Biochemist: The target is a DUF3577 domain-containing protein from Enterobacterales, and the site spans a helix, nearby strands and loops.

Its sequence: MTTHTERKYFDLHTRGLGYVNRLRTVTPKKGSPFMACTIAALRGTVSEPEYTYIDVRVYNAQAVSLLEGCQDALEKKQKVLIAFSIGDIYPECFTYQAGPKKDQCGCSIKGRLIKITTIKIDGHEVYREGAGESQPTDA

Our starting nanobody, numbered sequentially along the chain: EVQLVESGGGLVQPGRSLTLSCAASGFDFSITKMGWYRQAPGKQRELVAAIFLRMTKYADSVKGRFTISRDNAKNSIYLQMNSLRPEDTALYYCAALLTLLYKKIYWGQGTQVTVSS

This is the structural model for those sequences.
Amino acid sequence: MTTHTERKYFDLHTRGLGYVNRLRTVTPKKGSPFMACTIAALRGTVSEPEYTYIDVRVYNAQAVSLLEGCQDALEKKQKVLIAFSIGDIYPECFTYQAGPKKDQCGCSIKGRLIKITTIKIDGHEVYREGAGESQPTDA
Amino acid sequence: EVQLVESGGGLVQPGRSLTLSCAASGFDFSITKMGWYRQAPGKQRELVAAIFLRMTKYADSVKGRFTISRDNAKNSIYLQMNSLRPEDTALYYCAALLTLLYKKIYWGQGTQVTVSS
Repeated sequence: MTTHTERKYFDLHTRGLGYVNRLRTVTPKKGSPFMACTIAALRGTVSEPEYTYIDVRVYNAQAVSLLEGCQDALEKKQKVLIAFSIGDIYPECFTYQAGPKKDQCGCSIKGRLIKITTIKIDGHEVYREGAGESQPTDA
Repeated sequence: EVQLVESGGGLVQPGRSLTLSCAASGFDFSITKMGWYRQAPGKQRELVAAIFLRMTKYADSVKGRFTISRDNAKNSIYLQMNSLRPEDTALYYCAALLTLLYKKIYWGQGTQVTVSS
């Protein structure tokens, strides 16, 4: 058996700005708890923004810690805007089993939140990747 | 292994100042919410101050007198306690509030602050 020196995932990455919604811990019947949220990803023009909603699991430990710190702001209904990288987006389709839409297809967009590079809360930047001790004090 | 080591407690007279320090290791300090809690005899442990990134929060009883700060280069947080009162007498704990996944608060051993004539 050969030793793997390095393996990489495919680079199906989606980057953008979006509002964090429905931040929660999911406790599955079997397996470890995981963090999940819905990103209202901004698209279109700045003057007339539209949203694409993406349901994500949060894998990166740093992203988990950053979102954990934002829980108080989210509970206060403050706007938490992140610059994100989401990996492996895919549609999750289902078929209605009953009702007037029986046998019709529904769909949602899923992905993995793998990185957060900035956070603004109510328009104020509170986090930027790489803003270390060399940064001057903001006024 | 998460470690939190408090220092700087002691006996002081009312109206004087004291600085508590907490050195942290075993986790990504700069993006972790940190805080100071205190527990007086016969009372429940209460939040004194918290810091996350650049944001701070204080208990009403200490606003204007206490200041929390952090030094990411030293993996440390500090509590500057001014205008100390006898009711500030307590065991002060450094805390790290780690991820939703674990819902865990890590505690230091505590440092005693006694404010007495």

Structural biologist: However plausible they seem, the structures and binding effects here are all computed, not measured.

Biochemist: What's the binding verdict on the binder's Phe52 to Tyr with Lys103 to Asp?

Structural biologist: Unfavorable: much weaker predicted binding. Phe52 rests against target Leu66 and Gly69, while Lys103 has no steady partner. The variant has no reliable pose. An added hydroxyl may suit that nonpolar patch poorly, but either swap could be responsible.

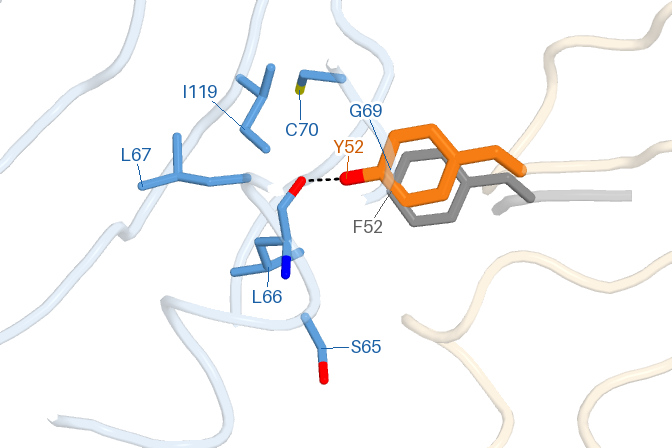
Phe52 to Tyr, with the old side chain gray, the new one orange, and target residues, including Leu66 and Gly69, blue. In every panel, a dashed line is a polar contact in that particular model; the text follows the consensus of the predictions, so the two can differ.

Biochemist: Does Lys33 to Glu with Phe52 to Met improve binding?

Structural biologist: No, predicted binding is far worse, and the binder cannot be placed with confidence. Lys33 forms a salt bridge with target Asp72, which glutamate would probably repel. Methionine also gives up the flat ring against the helix, so the causes can't be separated.

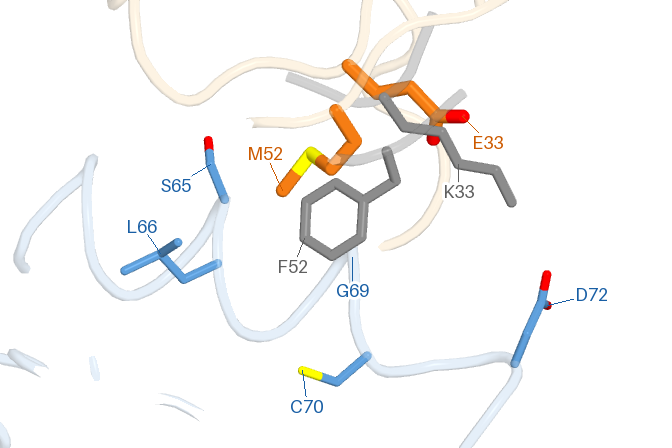
Lys33 to Glu and Phe52 to Met, near target Leu66, Gly69 and Asp72.

Biochemist: With Met55 to Gln and Lys103 to Arg, does the binder become less sticky?

Structural biologist: No, it's modelled as about equally sticky. Gln55 keeps methionine's contact with target Ile121 but loses Val126, and Arg103 only grazes target Thr25 and Thr27. The pose shifts, trading contacts elsewhere, perhaps evenly. We keep the starting design.

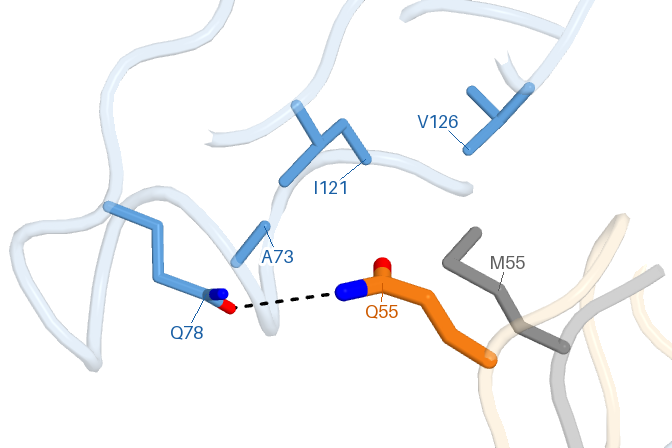
Met55 to Gln, near target Ile121 and Val126.

Biochemist: What's the verdict on Leu53 to Val with Met55 to Ile?

Structural biologist: Favorable: stronger predicted binding, making this the best design so far. Leu53 lies against target Leu66, Val126 and Tyr127, whereas valine just brushes Val126. Ile55 keeps target Val126 but drops Ile121, and binder Ile31 gains target Tyr127. Compact side chains may let the loops settle better, though neither swap is tested alone.

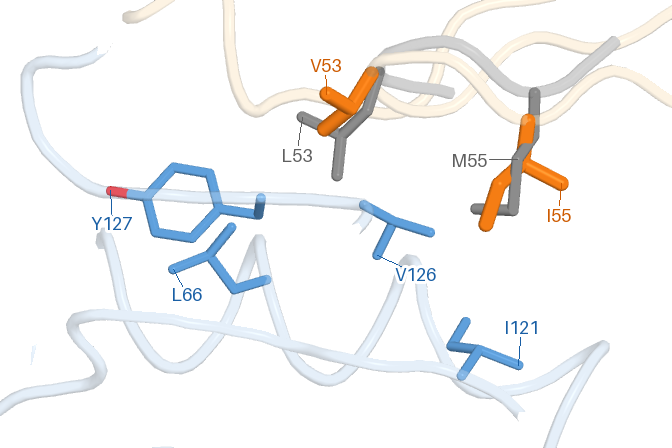
Leu53 to Val and Met55 to Ile, near target Leu66, Ile121, Val126 and Tyr127.

Biochemist: Does Ile31 to Val improve on that?

Structural biologist: No, the prediction is roughly neutral. Valine retains target Gln62, Leu66 and Tyr127, which may be enough. Contact with target Ser65 goes, as does a salt bridge from binder Lys57 to target Asp72. Ile31 stays.

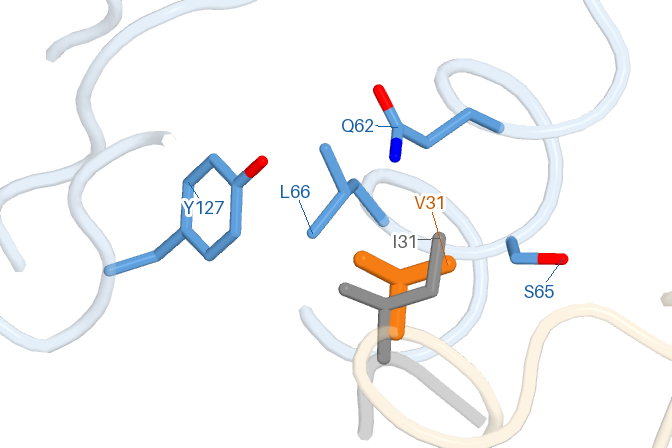
Ile31 to Val, among target Gln62, Ser65, Leu66 and Tyr127.

Biochemist: Is the Leu97 to Asn variant less sticky?

Structural biologist: Yes, it's predicted to be less sticky. Both residues scarcely reach target Glu68, but the pose moves, the Lys57 bridge breaks, and binder Leu101 leaves target Phe34. A hydrophobic residue here may support the shape of the binder's CDR3 loop.

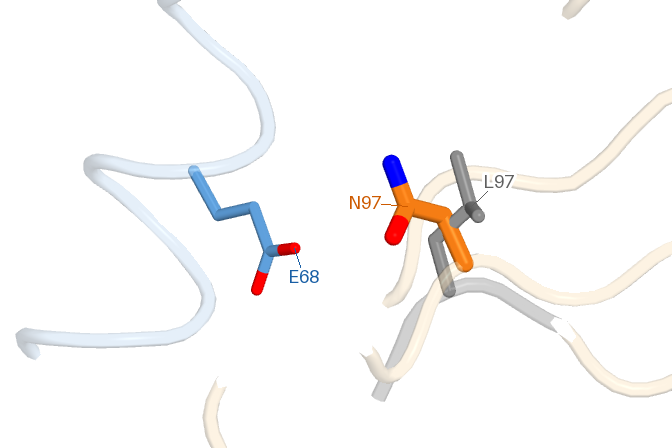
Leu97 to Asn, near target Glu68.

Biochemist: What's the verdict on Arg54 to His?

Structural biologist: Indifferent: no real change in computed binding. Histidine still leans on target Val126 but lacks arginine's hydrogen bond to the target's Glu125 backbone. Binder Asp28 also loses its hydrogen bond to target Gln62. Neither bond looks essential, and Arg54 stays.

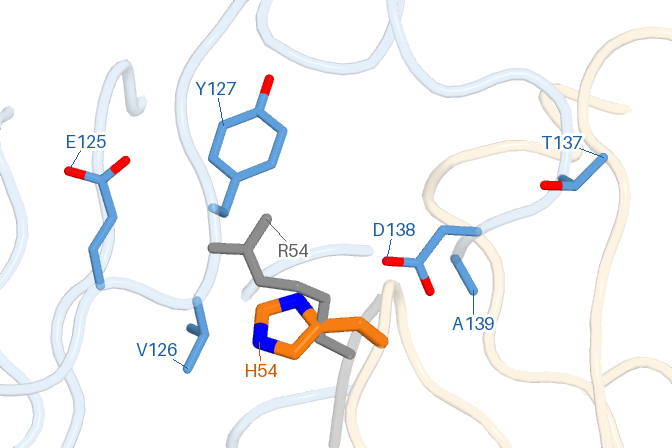
Arg54 to His, beside target Glu125 and Val126.

Biochemist: Does Asp28 to Asn improve binding?

Structural biologist: No, it's predicted to be about neutral, so we retain Asp28. The hydrogen bond with target Gln62 fades to a light touch, suggesting that neither the bond nor the negative charge contributes much.

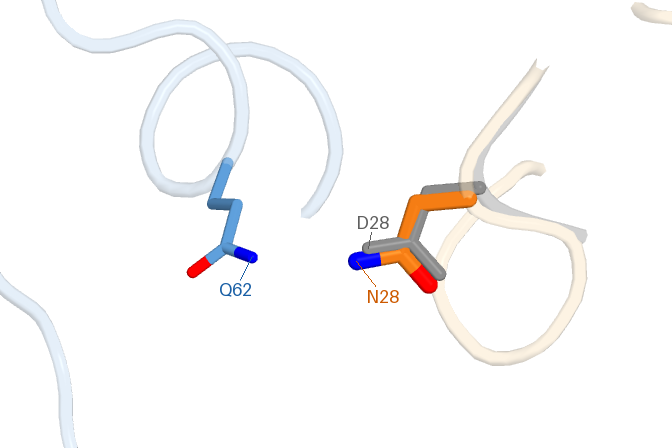
Asp28 to Asn, near target Gln62.

Biochemist: With Phe52 to Pro, does the binder lose stickiness?

Structural biologist: Yes, the predicted loss is large, and no dependable pose emerges. This swap isolates position 52. Proline probably cannot cover target Leu66 and Gly69 as the ring does, and it may distort the binder's backbone. Glycine lacks a side chain, leaving room for a ring to lie close to the helix.

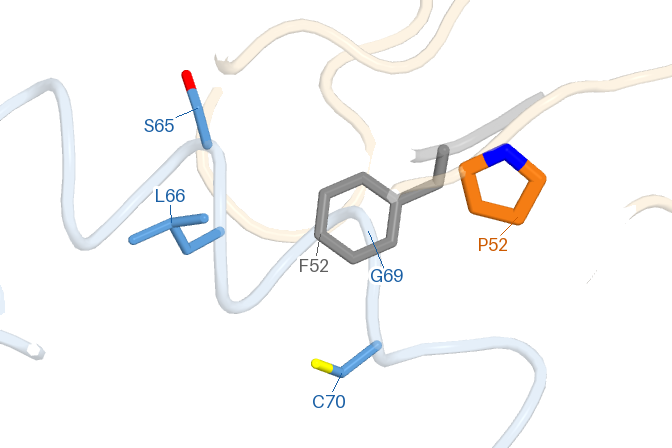
Phe52 to Pro, laid onto the earlier design's pose beside target Leu66 and Gly69.

Biochemist: And the verdict on Val53 to Tyr?

Structural biologist: Unfavorable: much weaker modelled binding. Where valine skims target Val126, tyrosine presses against Leu66 and Tyr127. The pose shifts, and binder Ile31 gains a backbone hydrogen bond with target Ser65, while binder Arg54 loses its bond to target Glu125. The ring may be too bulky, despite touching more of the target.

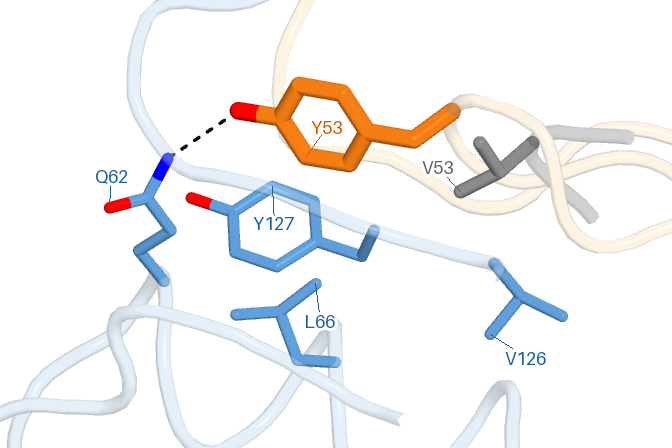
Val53 to Tyr, near target Leu66, Val126 and Tyr127.

Biochemist: Does Leu98 to Arg improve binding?

Structural biologist: Yes, predicted binding strengthens, and this becomes the best design so far. Leucine hardly meets target Ser65 and Glu68, while arginine hydrogen-bonds to the serine and forms a salt bridge with the glutamate. A long, positive side chain seems to suit this polar stretch, even though binder Lys57 loses its bridge.

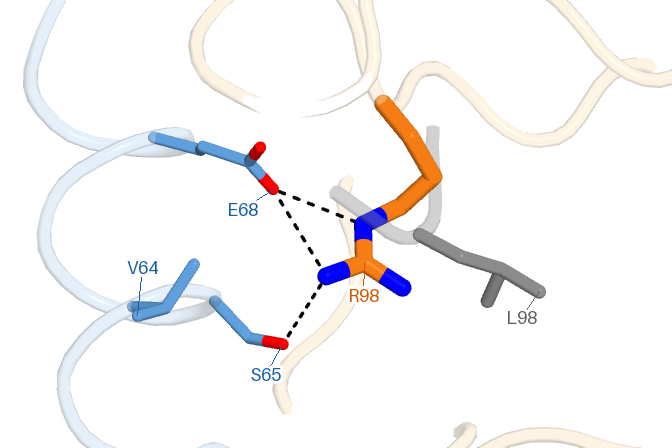
Leu98 to Arg, near target Val64, Ser65 and Glu68.

Biochemist: Do Asp28 to Gln and Leu101 to Gln together make it less sticky?

Structural biologist: Yes, far less sticky in the prediction. Leu101 nestles against target Pro33, Phe34 and Val64, but glutamine only grazes Ala61. Gln28 loses the hydrogen bond to target Gln62, the pose shifts, and binder Arg98 loses both polar links. I suspect the lost hydrophobic packing, since position 28 tolerates asparagine, but this pair can't establish that.

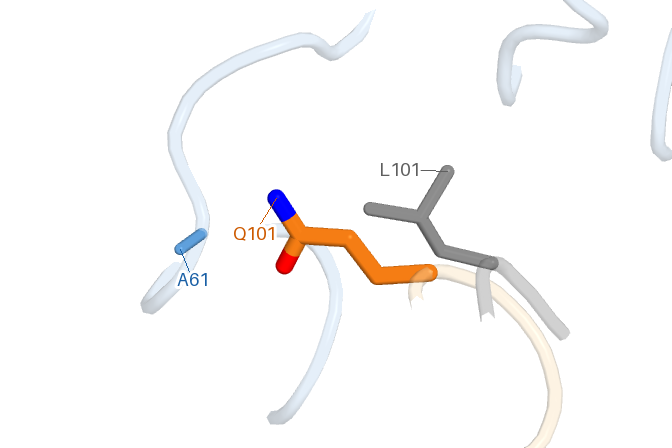
Leu101 to Gln near target Ala61, with the old binder laid onto the new pose.

Biochemist: What's the verdict on Thr56 to Arg?

Structural biologist: Indifferent: expected binding is about the same. Threonine has no consistent target contact, and arginine merely brushes target Asp138 without forming a salt bridge. Thr56 stays.

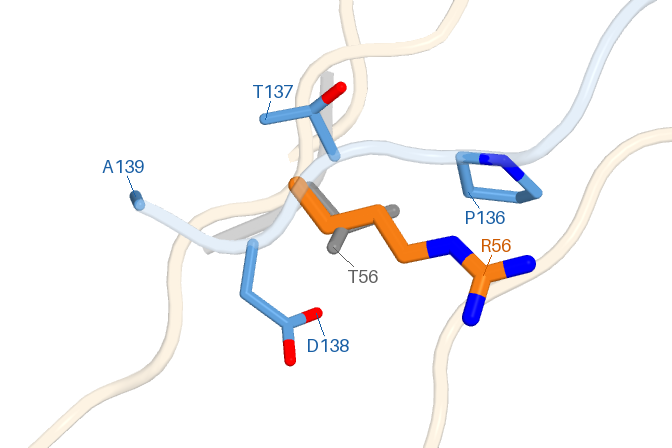
Thr56 to Arg, near target Pro136, Thr137 and Asp138.

Biochemist: Does Ile31 to Asn with Thr56 to Phe help binding?

Structural biologist: No, computed binding is far worse. Asn31 keeps target Leu66 but loses Gln62, Ser65 and Tyr127, and binder Arg98's polar links disappear. Phe56 picks up target Pro136 and Thr137. Position 31 may need a nonpolar side chain, consistent with valine being tolerated, though Phe56 could share the blame.

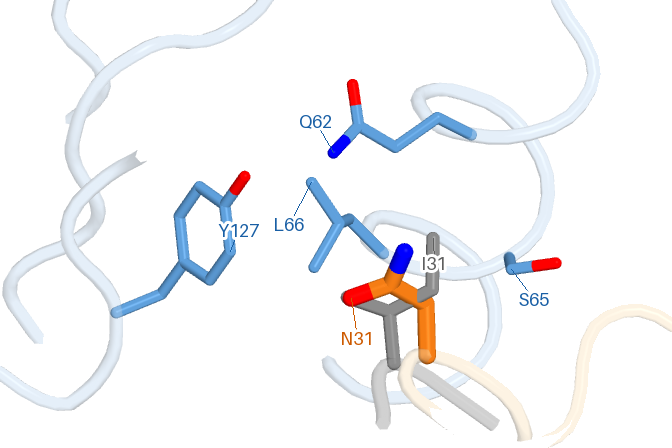
Ile31 to Asn, among target Gln62, Ser65, Leu66 and Tyr127.

Biochemist: With Leu97 to Ile, does the binder become less sticky?

Structural biologist: No, it's predicted to become stickier, so the swap carries forward. Leucine has no steady contact in this design, and isoleucine barely reaches target Glu68. Binder Thr99 gains a hydrogen bond to target Gln71, while binder Leu101 loses a backbone bond with target Glu68. Direct contacts don't explain the gain; isoleucine may shape the loop better.

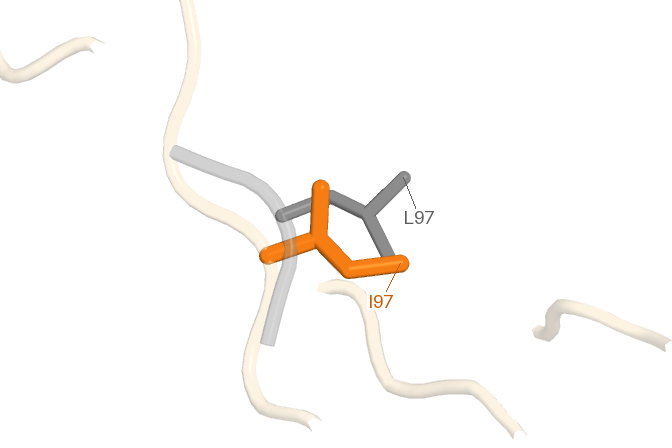
Leu97 to Ile, with no target residue close enough to draw.

Biochemist: What's the verdict on Arg54 to Trp?

Structural biologist: Unfavorable: weaker predicted binding. Tryptophan keeps target Val126 and loses the hydrogen bond to Glu125's backbone. Histidine loses that bond without a clear penalty, so tryptophan's rigid bulk is the likelier cause.

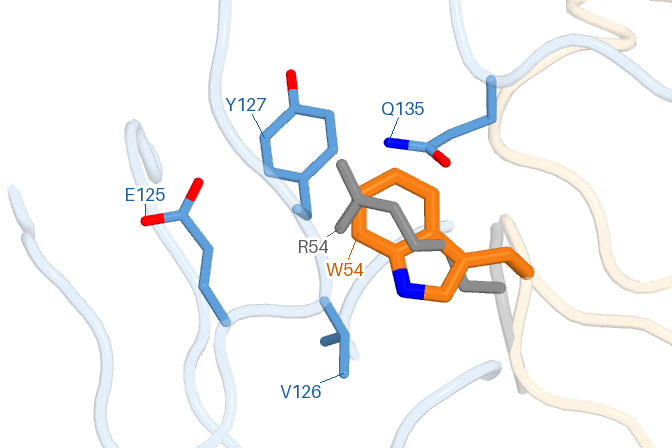
Arg54 to Trp, near target Glu125, Val126 and Tyr127.

Biochemist: Which design is best overall?

Structural biologist: The one combining Leu53 to Val, Met55 to Ile, Leu97 to Ile and Leu98 to Arg. It ranks far above the start, with a confidently predicted interface.

Its sequence: EVQLVESGGGLVQPGRSLTLSCAASGFDFSITKMGWYRQAPGKQRELVAAIFVRITKYADSVKGRFTISRDNAKNSIYLQMNSLRPEDTALYYCAAIRTLLYKKIYWGQGTQVTVSS

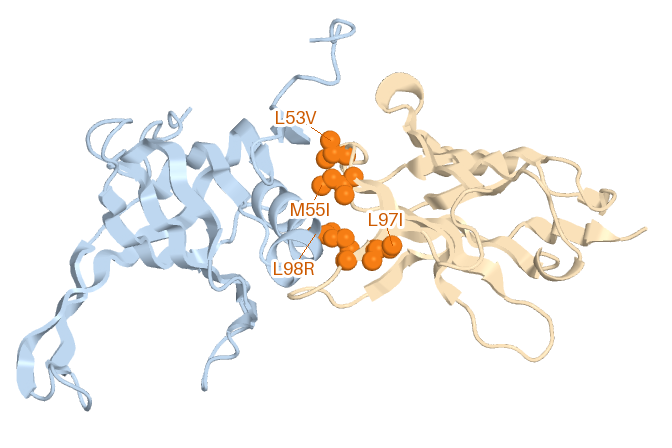
The whole final complex, with the target pale blue, the binder pale orange, and side chains that differ from the start as orange spheres.

Biochemist: So what does this target want from a binder?

Structural biologist: The predictions favor hydrophobic packing flanked by matching charges. On the target's helix, that means binder Phe52 over Leu66 and Gly69, a branched nonpolar residue at binder position 31, and positive Lys33 and Arg98 facing target Asp72 and Glu68, respectively.

They also favor the compact binder pair Val53 and Ile55 by target Val126 and Tyr127, arginine or histidine at 54, and isoleucine at 97. Binder Leu100 covers target Leu23 and Met35, while binder Leu101 covers target Pro33 and Phe34.

In the binder, they argue against proline at 52, large aromatics at 53 or 54, and asparagine at 97. A negative charge at 33 and polar residues at 31 or 101 also look risky, though that evidence comes only from paired swaps.